# Shaping a minibinder against a Spirochaetales HTH domain protein

A tryptophan in a loop stands out from the otherwise mostly helical site on our target, a helix-turn-helix (HTH) domain protein from Spirochaetales. The binder is a helical miniprotein of 90 residues. Nothing here is measured; every structure and outcome is predicted.

Target sequence: MEKLSSQERILEEIKMLFENHTTGLTNKELAERIGTSESNVCRDLAIFGKYKWISRGEKGRWRLSAEFGGIAGQIMKSYKTARLELSRDEERYITAMQ

Starting binder: SILEVAQFIKSIMDPFLNVLKFFLEEDVKVDKKELKAIEKFLEHMKAGLQIIKELLKDEEPSKEIKDVIKELEDKIKELEKIIKELKAKN

Computed backbone of the complex, before any changes:
Amino acid sequence: MEKLSSQERILEEIKMLFENHTTGLTNKELAERIGTSESNVCRDLAIFGKYKWISRGEKGRWRLSAEFGGIAGQIMKSYKTARLELSRDEERYITAMQ
Amino acid sequence: SILEVAQFIKSIMDPFLNVLKFFLEEDVKVDKKELKAIEKFLEHMKAGLQIIKELLKDEEPSKEIKDVIKELEDKIKELEKIIKELKAKN
């Protein structure tokens, strides 16, 4: 019987956690979306928890760890600010050409 | 597969590496708090490499997996270089 291996489940679980980094996802929510047990989800994610990529937050939700999520958020905020400044310069050029 | 997990970790690292290159190329001002965040991002990418190695514990990696691991190691070295350059610019 060809079911998702633990490695395939881990990949999908981590992708979902990155896509839902703001709210996080419970073991139940992940298990339902993947089509597996909550025990499998917990086991799958343990190694990412061990290395502090993820942690359990409020209401038992898996999230990017506070450290990792905060780091990623800060870097992306700085990037968006810089891109916005460049975009405003581009808009000024476009407006001047009209 | 372990290869797909390794490729996913690479897919997280690559956008951030590109953002840091953008900071250098466009001379974006990066304060001490942002530099600290960038340094900790590097530590998390090193942790990602450890995750891959732990997933492999029972198996000899294929050539494909070895190649991706080397690629990740090279990207980590590139991150270290960019961080040193960002620090030099303050």
């Amino acid at each position: 019987m060809e079911k998702l291996s633990s490695q395939e489940r881990i990949l999908e679980e981590i992708k979902m956690l990155f896509e839902n980094h703001t709210t996080g996802l419970t073991n139940k929510e992940l298990a339902e979306r993947i089509g597996t047990s909550e025990s499998n989800v917990c086991r799958d994610l343990a190694i990412f928890g061990k290395y502090k990529w993820i942690s359990r937050g409020e209401k038992g939700r898996w999230r990017l760890s506070a450290e990792f999520g905060g780091i990623a958020g800060q870097i992306m905020k700085s990037y968006k600010t810089a891109r916005l400044e460049l975009s405003r310069d581009e808009e000024r050029y476009i407006t001047a050409m009209q | 597969s372990i290869l797909e997990v390794a490729q996913f970790i690479k897919s997280i690292m690559d956008p951030f590496l590109n953002v840091l290159k953008f900071f250098l190329e466009e001379d974006v001002k990066v304060d001490k708090k942002e530099l600290k965040a960038i340094e900790k991002f590097l530590e998390h990418m090193k942790a990602g490499l450890q995750i891959i190695k732990e997933l492999l514990k029972d198996e000899e990696p294929s050539k494909e997996i070895k190649d991706v691991i080397k690629e990740l190691e090279d990207k980590i070295k590139e991150l270290e270089k960019i961080i040193k350059e960002l620090k030099a610019k303050n």

Each step mutates the best binder so far, the incumbent, and is judged against it. Residues belong to the binder unless marked as the target's.

## Step 1: isoleucine in place of Phe8, aspartate in place of Glu54, valine in place of Leu55

Here one mutation in helix 1 and two in helix 2 are examined. The starting design has no reliable placement on the target, so the old residues have no assignable contacts. Predicted binding is diminished. The variant cannot be placed either, leaving the loss unexplained, and the start remains the incumbent.

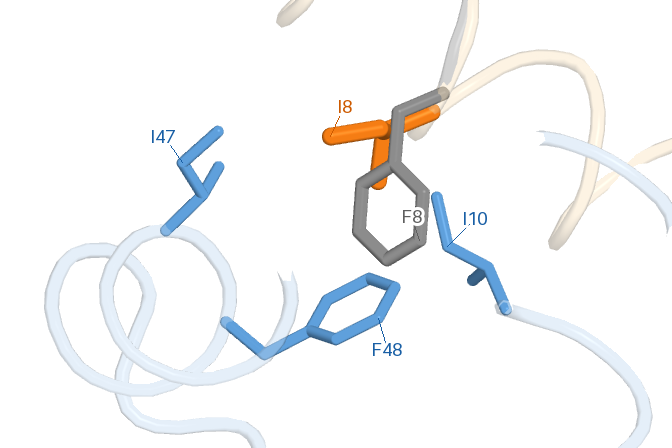
Isoleucine in place of Phe8, with the old binder laid onto the new pose, shows the old side chain in gray, the new in orange, and target Ile10, Ile47 and Phe48 in blue. Here and below, any dashes link polar atoms that lie close in one sampled model; a bond that most other predictions lack is treated as absent in the text.

## Step 2: methionine in place of Ile2

Ile2 lies at the beginning of helix 1, its partners unknown. Against the incumbent, the prediction comes out better, and Met2 is kept. The binder now adopts a defined position, with Met2 resting against target Gln7 and making a backbone hydrogen bond to it. A flexible, unbranched side chain may let this helix end settle closer.

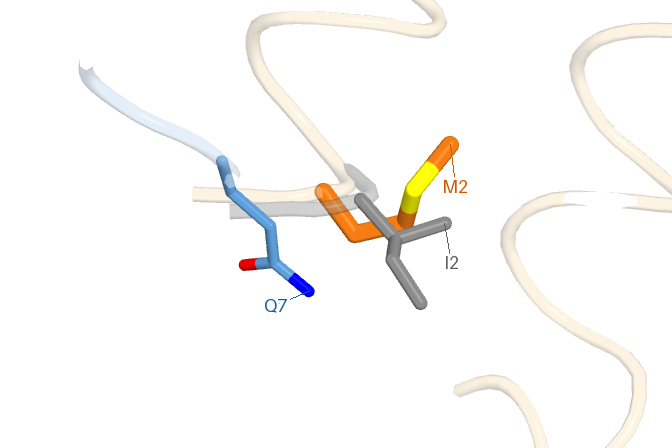
Methionine in place of Ile2, beside target Gln7.

## Step 3: tyrosine in place of Ile9

Ile9, in helix 1, leans on target Trp53. The tyrosine variant shows greatly reduced predicted binding and is discarded. It has no dependable pose, plausibly because a large ring with a polar hydroxyl cannot fit where isoleucine meets the indole.

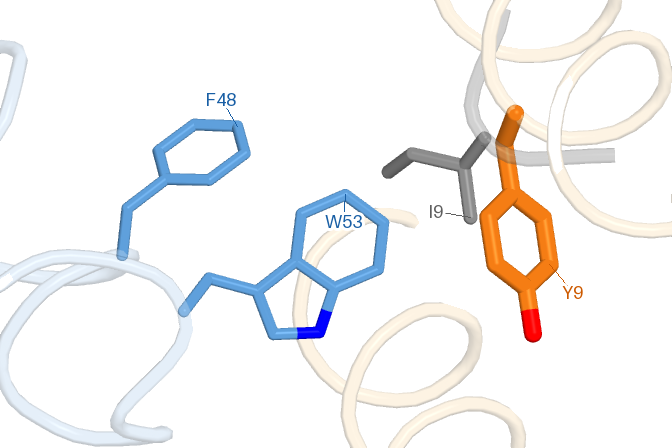
Tyrosine in place of Ile9, with target Phe48 and Trp53.

## Step 4: phenylalanine in place of Ile9, leucine in place of Phe16, tryptophan in place of Gln50, methionine in place of Ile51

In helix 1, Ile9 touches target Trp53, and Phe16 covers target Ala72, Ile75 and Met76. In helix 2, Gln50 meets target Tyr51, while Ile51 nestles among target Ile47, Phe48, Tyr51 and Trp53. Carrying these mutations, the binder is severely impaired in modelled binding, so the incumbent stays. No clear docking survives. Crowding around the target's aromatic cluster would agree with step 3, though no single mutation can be blamed.

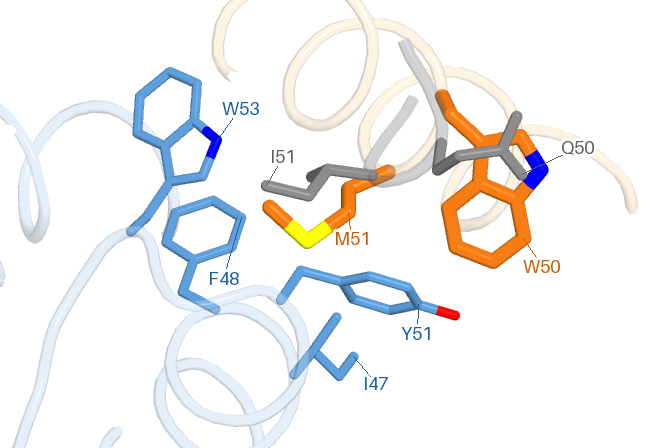
Methionine in place of Ile51 and tryptophan in place of Gln50, with target Ile47, Phe48, Tyr51 and Trp53.

## Step 5: aspartate in place of Glu4 and Phe16, alanine in place of Phe22 and Glu54

Along helix 1, Glu4 touches target Leu11, Phe16 covers the patch around target Ile75, and Phe22 meets target Tyr79, Ala82 and Leu86. Glu54 forms a salt bridge with target Lys50 and a hydrogen bond with target Tyr51. These mutations are predicted to render the binder less potent and are dropped. Its placement becomes uncertain, perhaps because two aromatic rings and a charge pair disappear together.

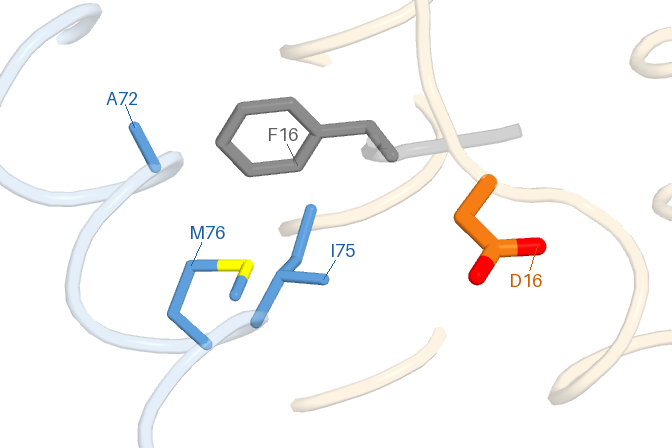
Aspartate in place of Phe16, with the variant laid onto the earlier design's pose, near target Ala72, Ile75 and Met76.

## Step 6: alanine in place of Val19

Val19, in helix 1, contacts target Met76 and Tyr79. Introducing alanine raises the predicted affinity, giving a new incumbent. Ala19 retains only target Tyr79. Elsewhere, Met13, Phe41 and Leu55 reach target Trp53, Ala72 and Phe48 respectively, while Phe8, Phe16 and Glu26 give up some packing. Small and helix-favoring, alanine may let the helices reseat more comfortably.

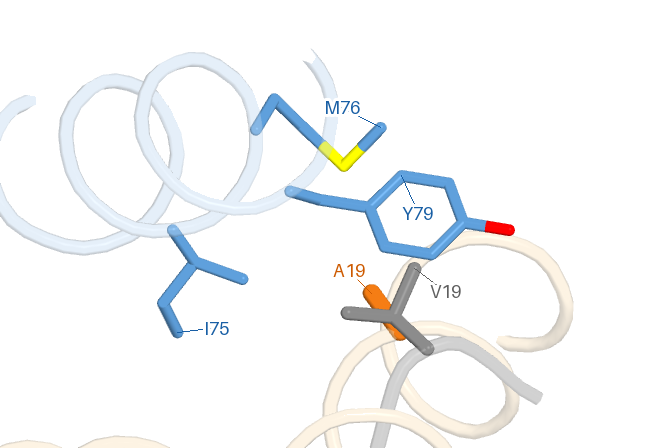
Alanine in place of Val19, with target Ile75, Met76 and Tyr79.

## Step 7: methionine in place of Phe8, histidine in place of Ile12, tyrosine in place of Phe22

All three line helix 1. Phe8 lies against target Leu11, Ile14 and Lys15, Ile12 against target Phe18 and Trp53, and Phe22 against target Tyr79, Ala82 and Leu86. Computed binding is sharply diminished by this combination, which is set aside. The variant finds no trustworthy pose. Burying the polar groups of histidine and tyrosine may be costly, but their effects are not separated.

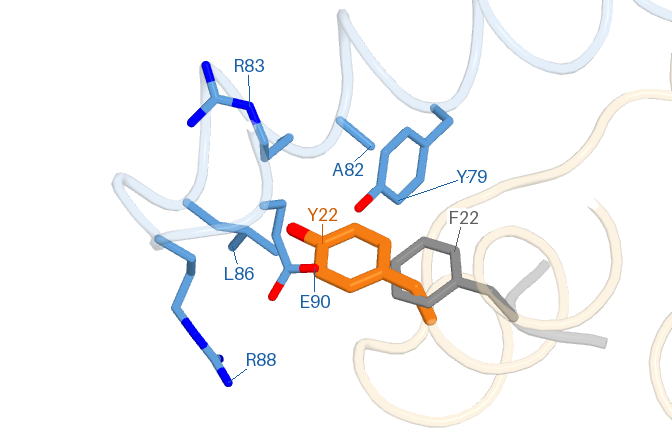
Tyrosine in place of Phe22, with target Tyr79, Ala82, Arg83, Leu86, Arg88 and Glu90.

## Step 8: leucine in place of Val5 and His44, phenylalanine in place of Met13, glycine in place of Ala47

In helix 1, Val5 touches target Gln7, and Met13 touches target Trp53. In helix 2, Ala47 meets target Tyr51. His44 lies against target Glu67 and Phe68, hydrogen bonds to that glutamate, and makes a backbone hydrogen bond to target Trp53. Compared with the incumbent, the variant is predicted to bind better, and all four mutations carry forward.

Leu5 extends to target Ile10 and Leu11. Leu44 gives up target Glu67 but preserves its other contacts, Phe13 stays on target Trp53, and Gly47 only grazes target Tyr51 and Trp53. Better hydrophobic coverage is a plausible reason, with credit belonging to the set.

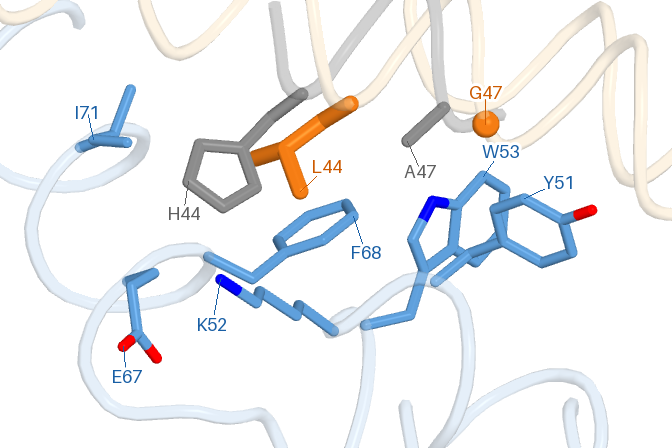
Leucine in place of His44 and glycine in place of Ala47, with target Tyr51, Lys52, Trp53, Glu67, Phe68 and Ile71.

## Step 9: lysine in place of Pro15

Pro15, within helix 1, just brushes target Met76. The lysine variant shows reduced predicted binding and is not kept. Lys15 finds no lasting partner, while Ile9, Phe16 and Val28 lose target Phe48, Ala72 and Ala82 respectively. Proline often bends a helix, so its removal may shift the packing unfavorably in this particular sequence.

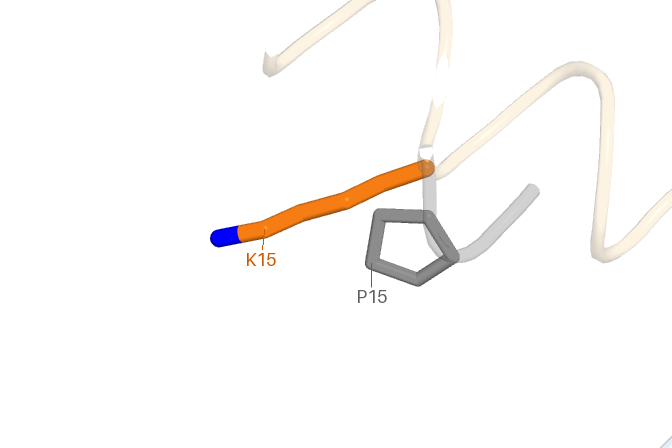
Lysine in place of Pro15, with no target residue near enough to draw.

## Step 10: isoleucine in place of Val28

Val28 reaches from a loop to target Ala82. Isoleucine is expected to leave the binder about equally potent, so valine stays. Although larger, Ile28 only skims that alanine, suggesting that the extra carbon finds little to bury.

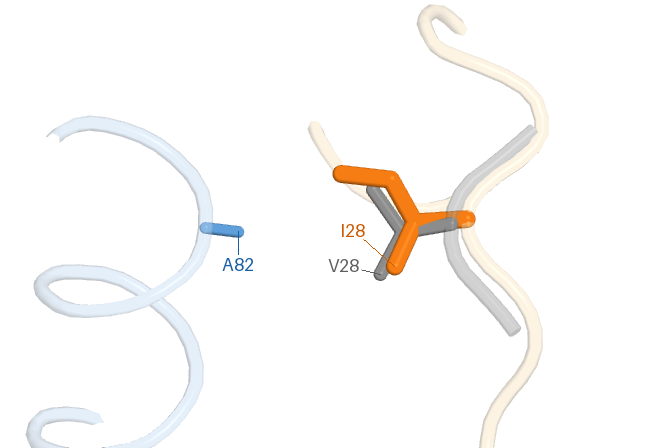
Isoleucine in place of Val28, beside target Ala82.

## Step 11: methionine in place of Leu20

Leu20, in helix 1, makes glancing contact with target Ile75. Introducing methionine keeps predicted affinity roughly level, and the incumbent stands. Met20 meets that isoleucine more fully, and Lys33 gains a backbone hydrogen bond to target Gln74. The cost of ordering a flexible side chain may offset these additions.

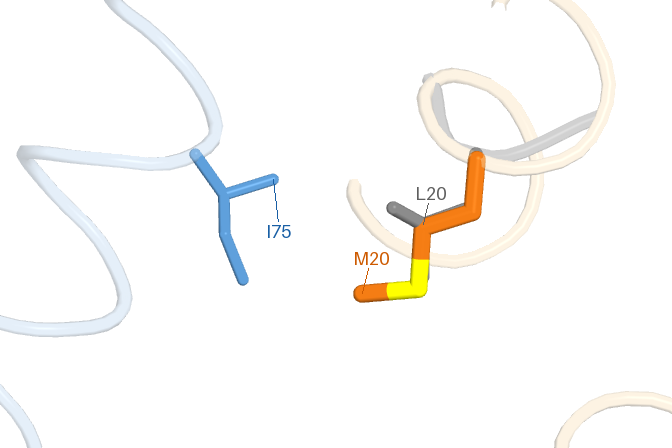
Methionine in place of Leu20, beside target Ile75.

## Step 12: aspartate in place of Asn18

Here the mutation falls on a helix 1 residue with no persistent target contact. Predicted binding is essentially unaffected, and asparagine remains. Asp18 also lacks a partner, which probably explains why its charge matters little.

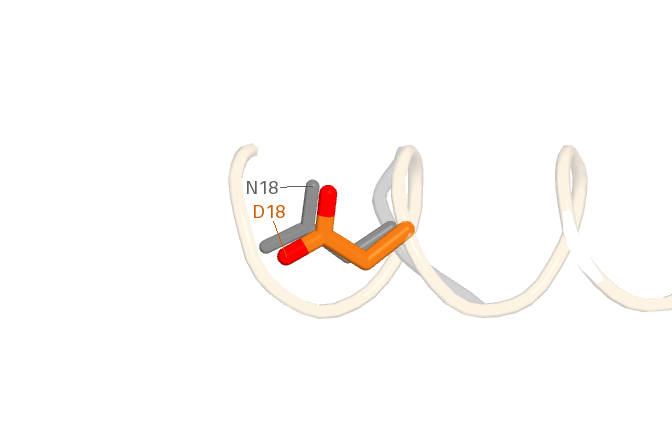
Aspartate in place of Asn18, with no target residue within drawing range.

## Step 13: arginine in place of Lys33

Lys33, in helix 2, lightly touches target Gln74. Variant and incumbent are computed to be about equivalent, so lysine stays. Arg33 offers the same charge and the same marginal contact, apparently giving the target nothing new.

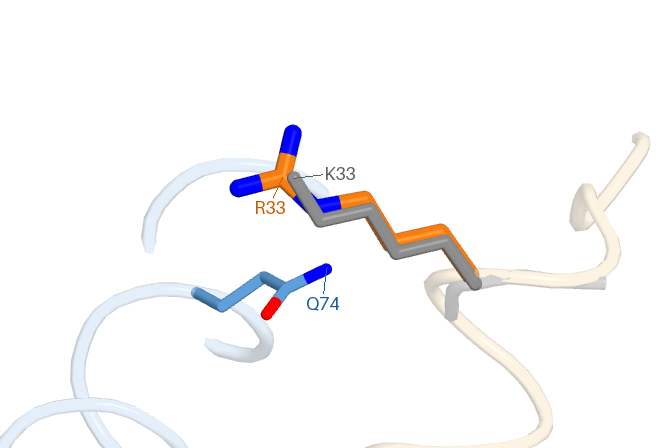
Arginine in place of Lys33, beside target Gln74.

## Step 14: methionine in place of Phe13

This reverses one mutation from step 8, at a helix 1 position resting on target Trp53. The variant shows practically unchanged predicted binding, and Phe13 is retained. Met13 holds the same contact, while gains and losses nearby seem to balance. Either hydrophobic side chain serves, suggesting that the earlier improvement does not depend on phenylalanine.

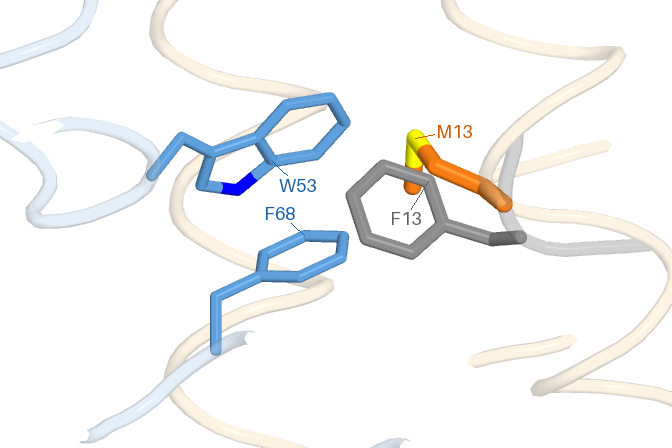
Methionine in place of Phe13, with target Trp53 and Phe68.

## Step 15: tyrosine in place of Phe41

Phe41, in helix 2, sits against target Ile71 and Ile75. Carrying tyrosine, the binder is about unchanged in modelled binding, and the incumbent holds. The ring now meets target Phe68 and Ala72; Glu34 and Leu44 gain packing as Ile9 and Phe16 lose some. Contacts appear to be redistributed without net benefit.

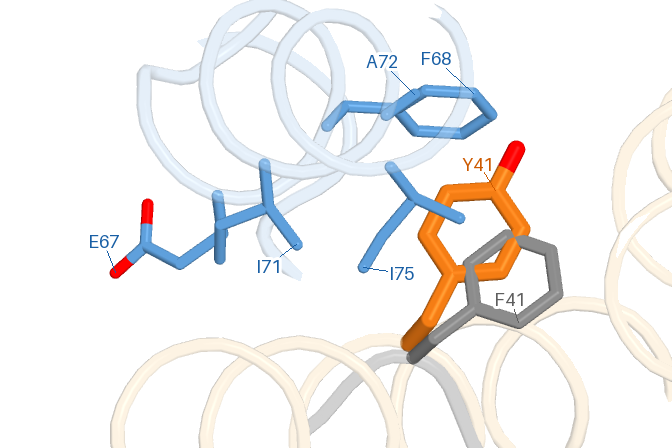
Tyrosine in place of Phe41, with target Glu67, Phe68, Ile71, Ala72 and Ile75.

## Step 16: isoleucine in place of Met2, aspartate in place of Glu26, alanine in place of Leu44 and Glu54

At opposite ends of helix 1, Met2 touches target Gln7 and Glu26 grazes target Leu86. In helix 2, Leu44 engages target Trp53 and Phe68, and Glu54 engages target Ile47, Lys50 and Tyr51. The mutations are predicted to render the binder far less potent and are discarded. No reliable pose remains. Undoing step 2 probably contributes, and removing leucine's bulk and the salt bridge may add to the loss.

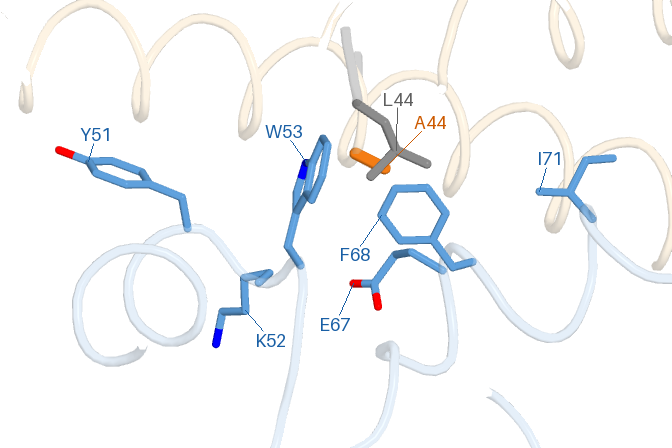
Alanine in place of Leu44, with target Tyr51, Lys52, Trp53, Glu67, Phe68 and Ile71.

## Step 17: lysine in place of Pro15, asparagine in place of Glu26, aspartate in place of Ala37

The old contacts are all faint: Pro15 with target Met76, Glu26 with target Leu86, and Ala37, in helix 2, with target Ile71 and Gln74. Introducing the three mutations raises predicted affinity, and the variant becomes the incumbent.

Asn26 settles against target Leu86 and Asp37 against target Ile71, while Lys15 again has no steady partner. Asn18 gains a hydrogen bond to target Tyr79, and Phe41 adds target Phe68 and Ala72, though Ile9, Phe13 and Phe16 lose packing. Since Lys15 alone is unfavorable in step 9, its companions presumably outweigh or alter its effect.

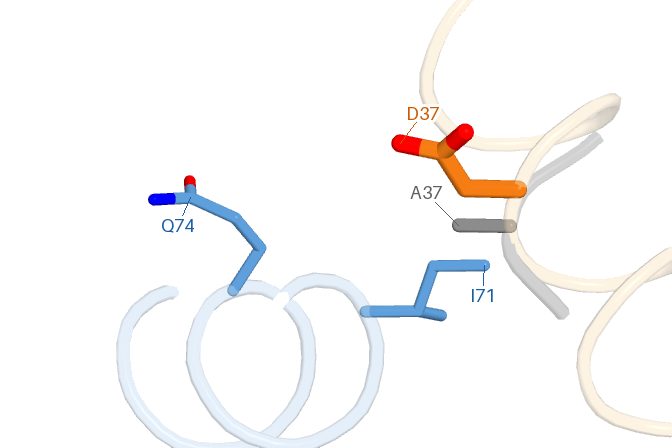
Aspartate in place of Ala37, with target Ile71 and Gln74.

## Step 18: valine in place of Leu5, alanine in place of Asp37, phenylalanine in place of Leu44, lysine in place of Glu80

Leu5 covers target Ile10 and Leu11, Asp37 meets target Ile71, and Leu44 touches target Lys52, Glu67 and Phe68 alongside its backbone bond. Glu80, in helix 3, has no stable target contact. Predicted binding is diminished by this set, which is dropped.

Val5 loses target Ile10, Ala37 and Phe44 keep their predecessors' partners, and Lys80 stays unengaged. Ile12 and Met45 both lose target Phe68, despite gains that include a salt bridge from Lys40 to target Glu67. Looser hydrophobic packing may be responsible, but no mutation is isolated.

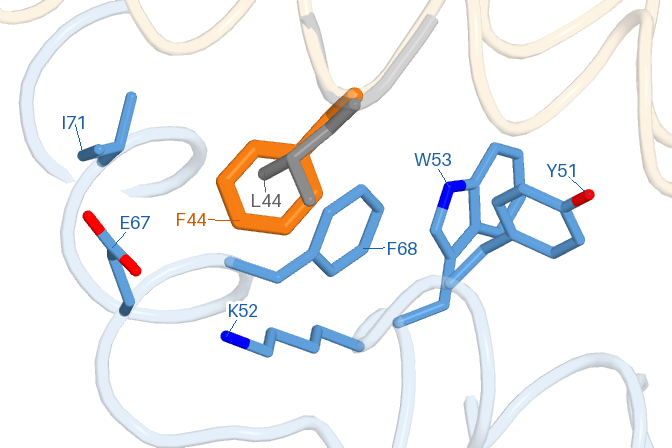
Phenylalanine in place of Leu44, with target Tyr51, Lys52, Trp53, Glu67, Phe68 and Ile71.

## What this target wants

The best design is the incumbent from step 17, predicted to bind far better than the start through a confidently modelled interface. It carries Met2, Leu5, Phe13, Lys15, Ala19, Asn26, Asp37, Leu44 and Gly47.

Final binder: SMLELAQFIKSIFDKFLNALKFFLENDVKVDKKELKDIEKFLELMKGGLQIIKELLKDEEPSKEIKDVIKELEDKIKELEKIIKELKAKN

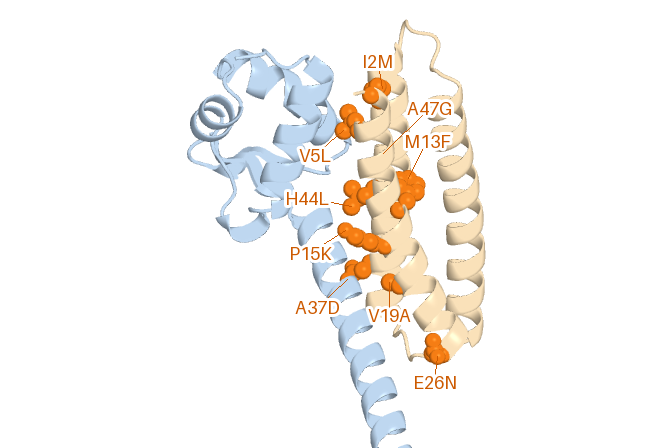
The whole final complex, with the target pale blue, the binder pale orange, and side chains that differ from the start as orange spheres.

The predictions favor a long hydrophobic face built from helices 1 and 2. At its center, medium-sized nonpolar side chains at Ile9, Ile12, Leu44, Met45 and Ile51 fit around target Trp53 and its aromatic neighbors. Phenylalanines extend the face: Phe8 toward target Leu11 and Phe18, Phe16 and Phe41 around target Ile75, and Phe22 and Phe23 against target Tyr79.

Single mutations support methionine at position 2 and a small alanine at position 19. Support for Leu5, Leu44, Asn26 and Asp37 comes only from combinations, as does that for Glu54, which pairs with target Lys50 and Tyr51. Conservative changes at positions 13, 18, 20, 28, 33 and 41 make little predicted difference.

The predictions disfavor tyrosine at position 9 and Lys15 introduced alone. They also disfavor combinations that enlarge side chains around target Trp53, put polar groups into the hydrophobic face, or strip away its large side chains together with Glu54.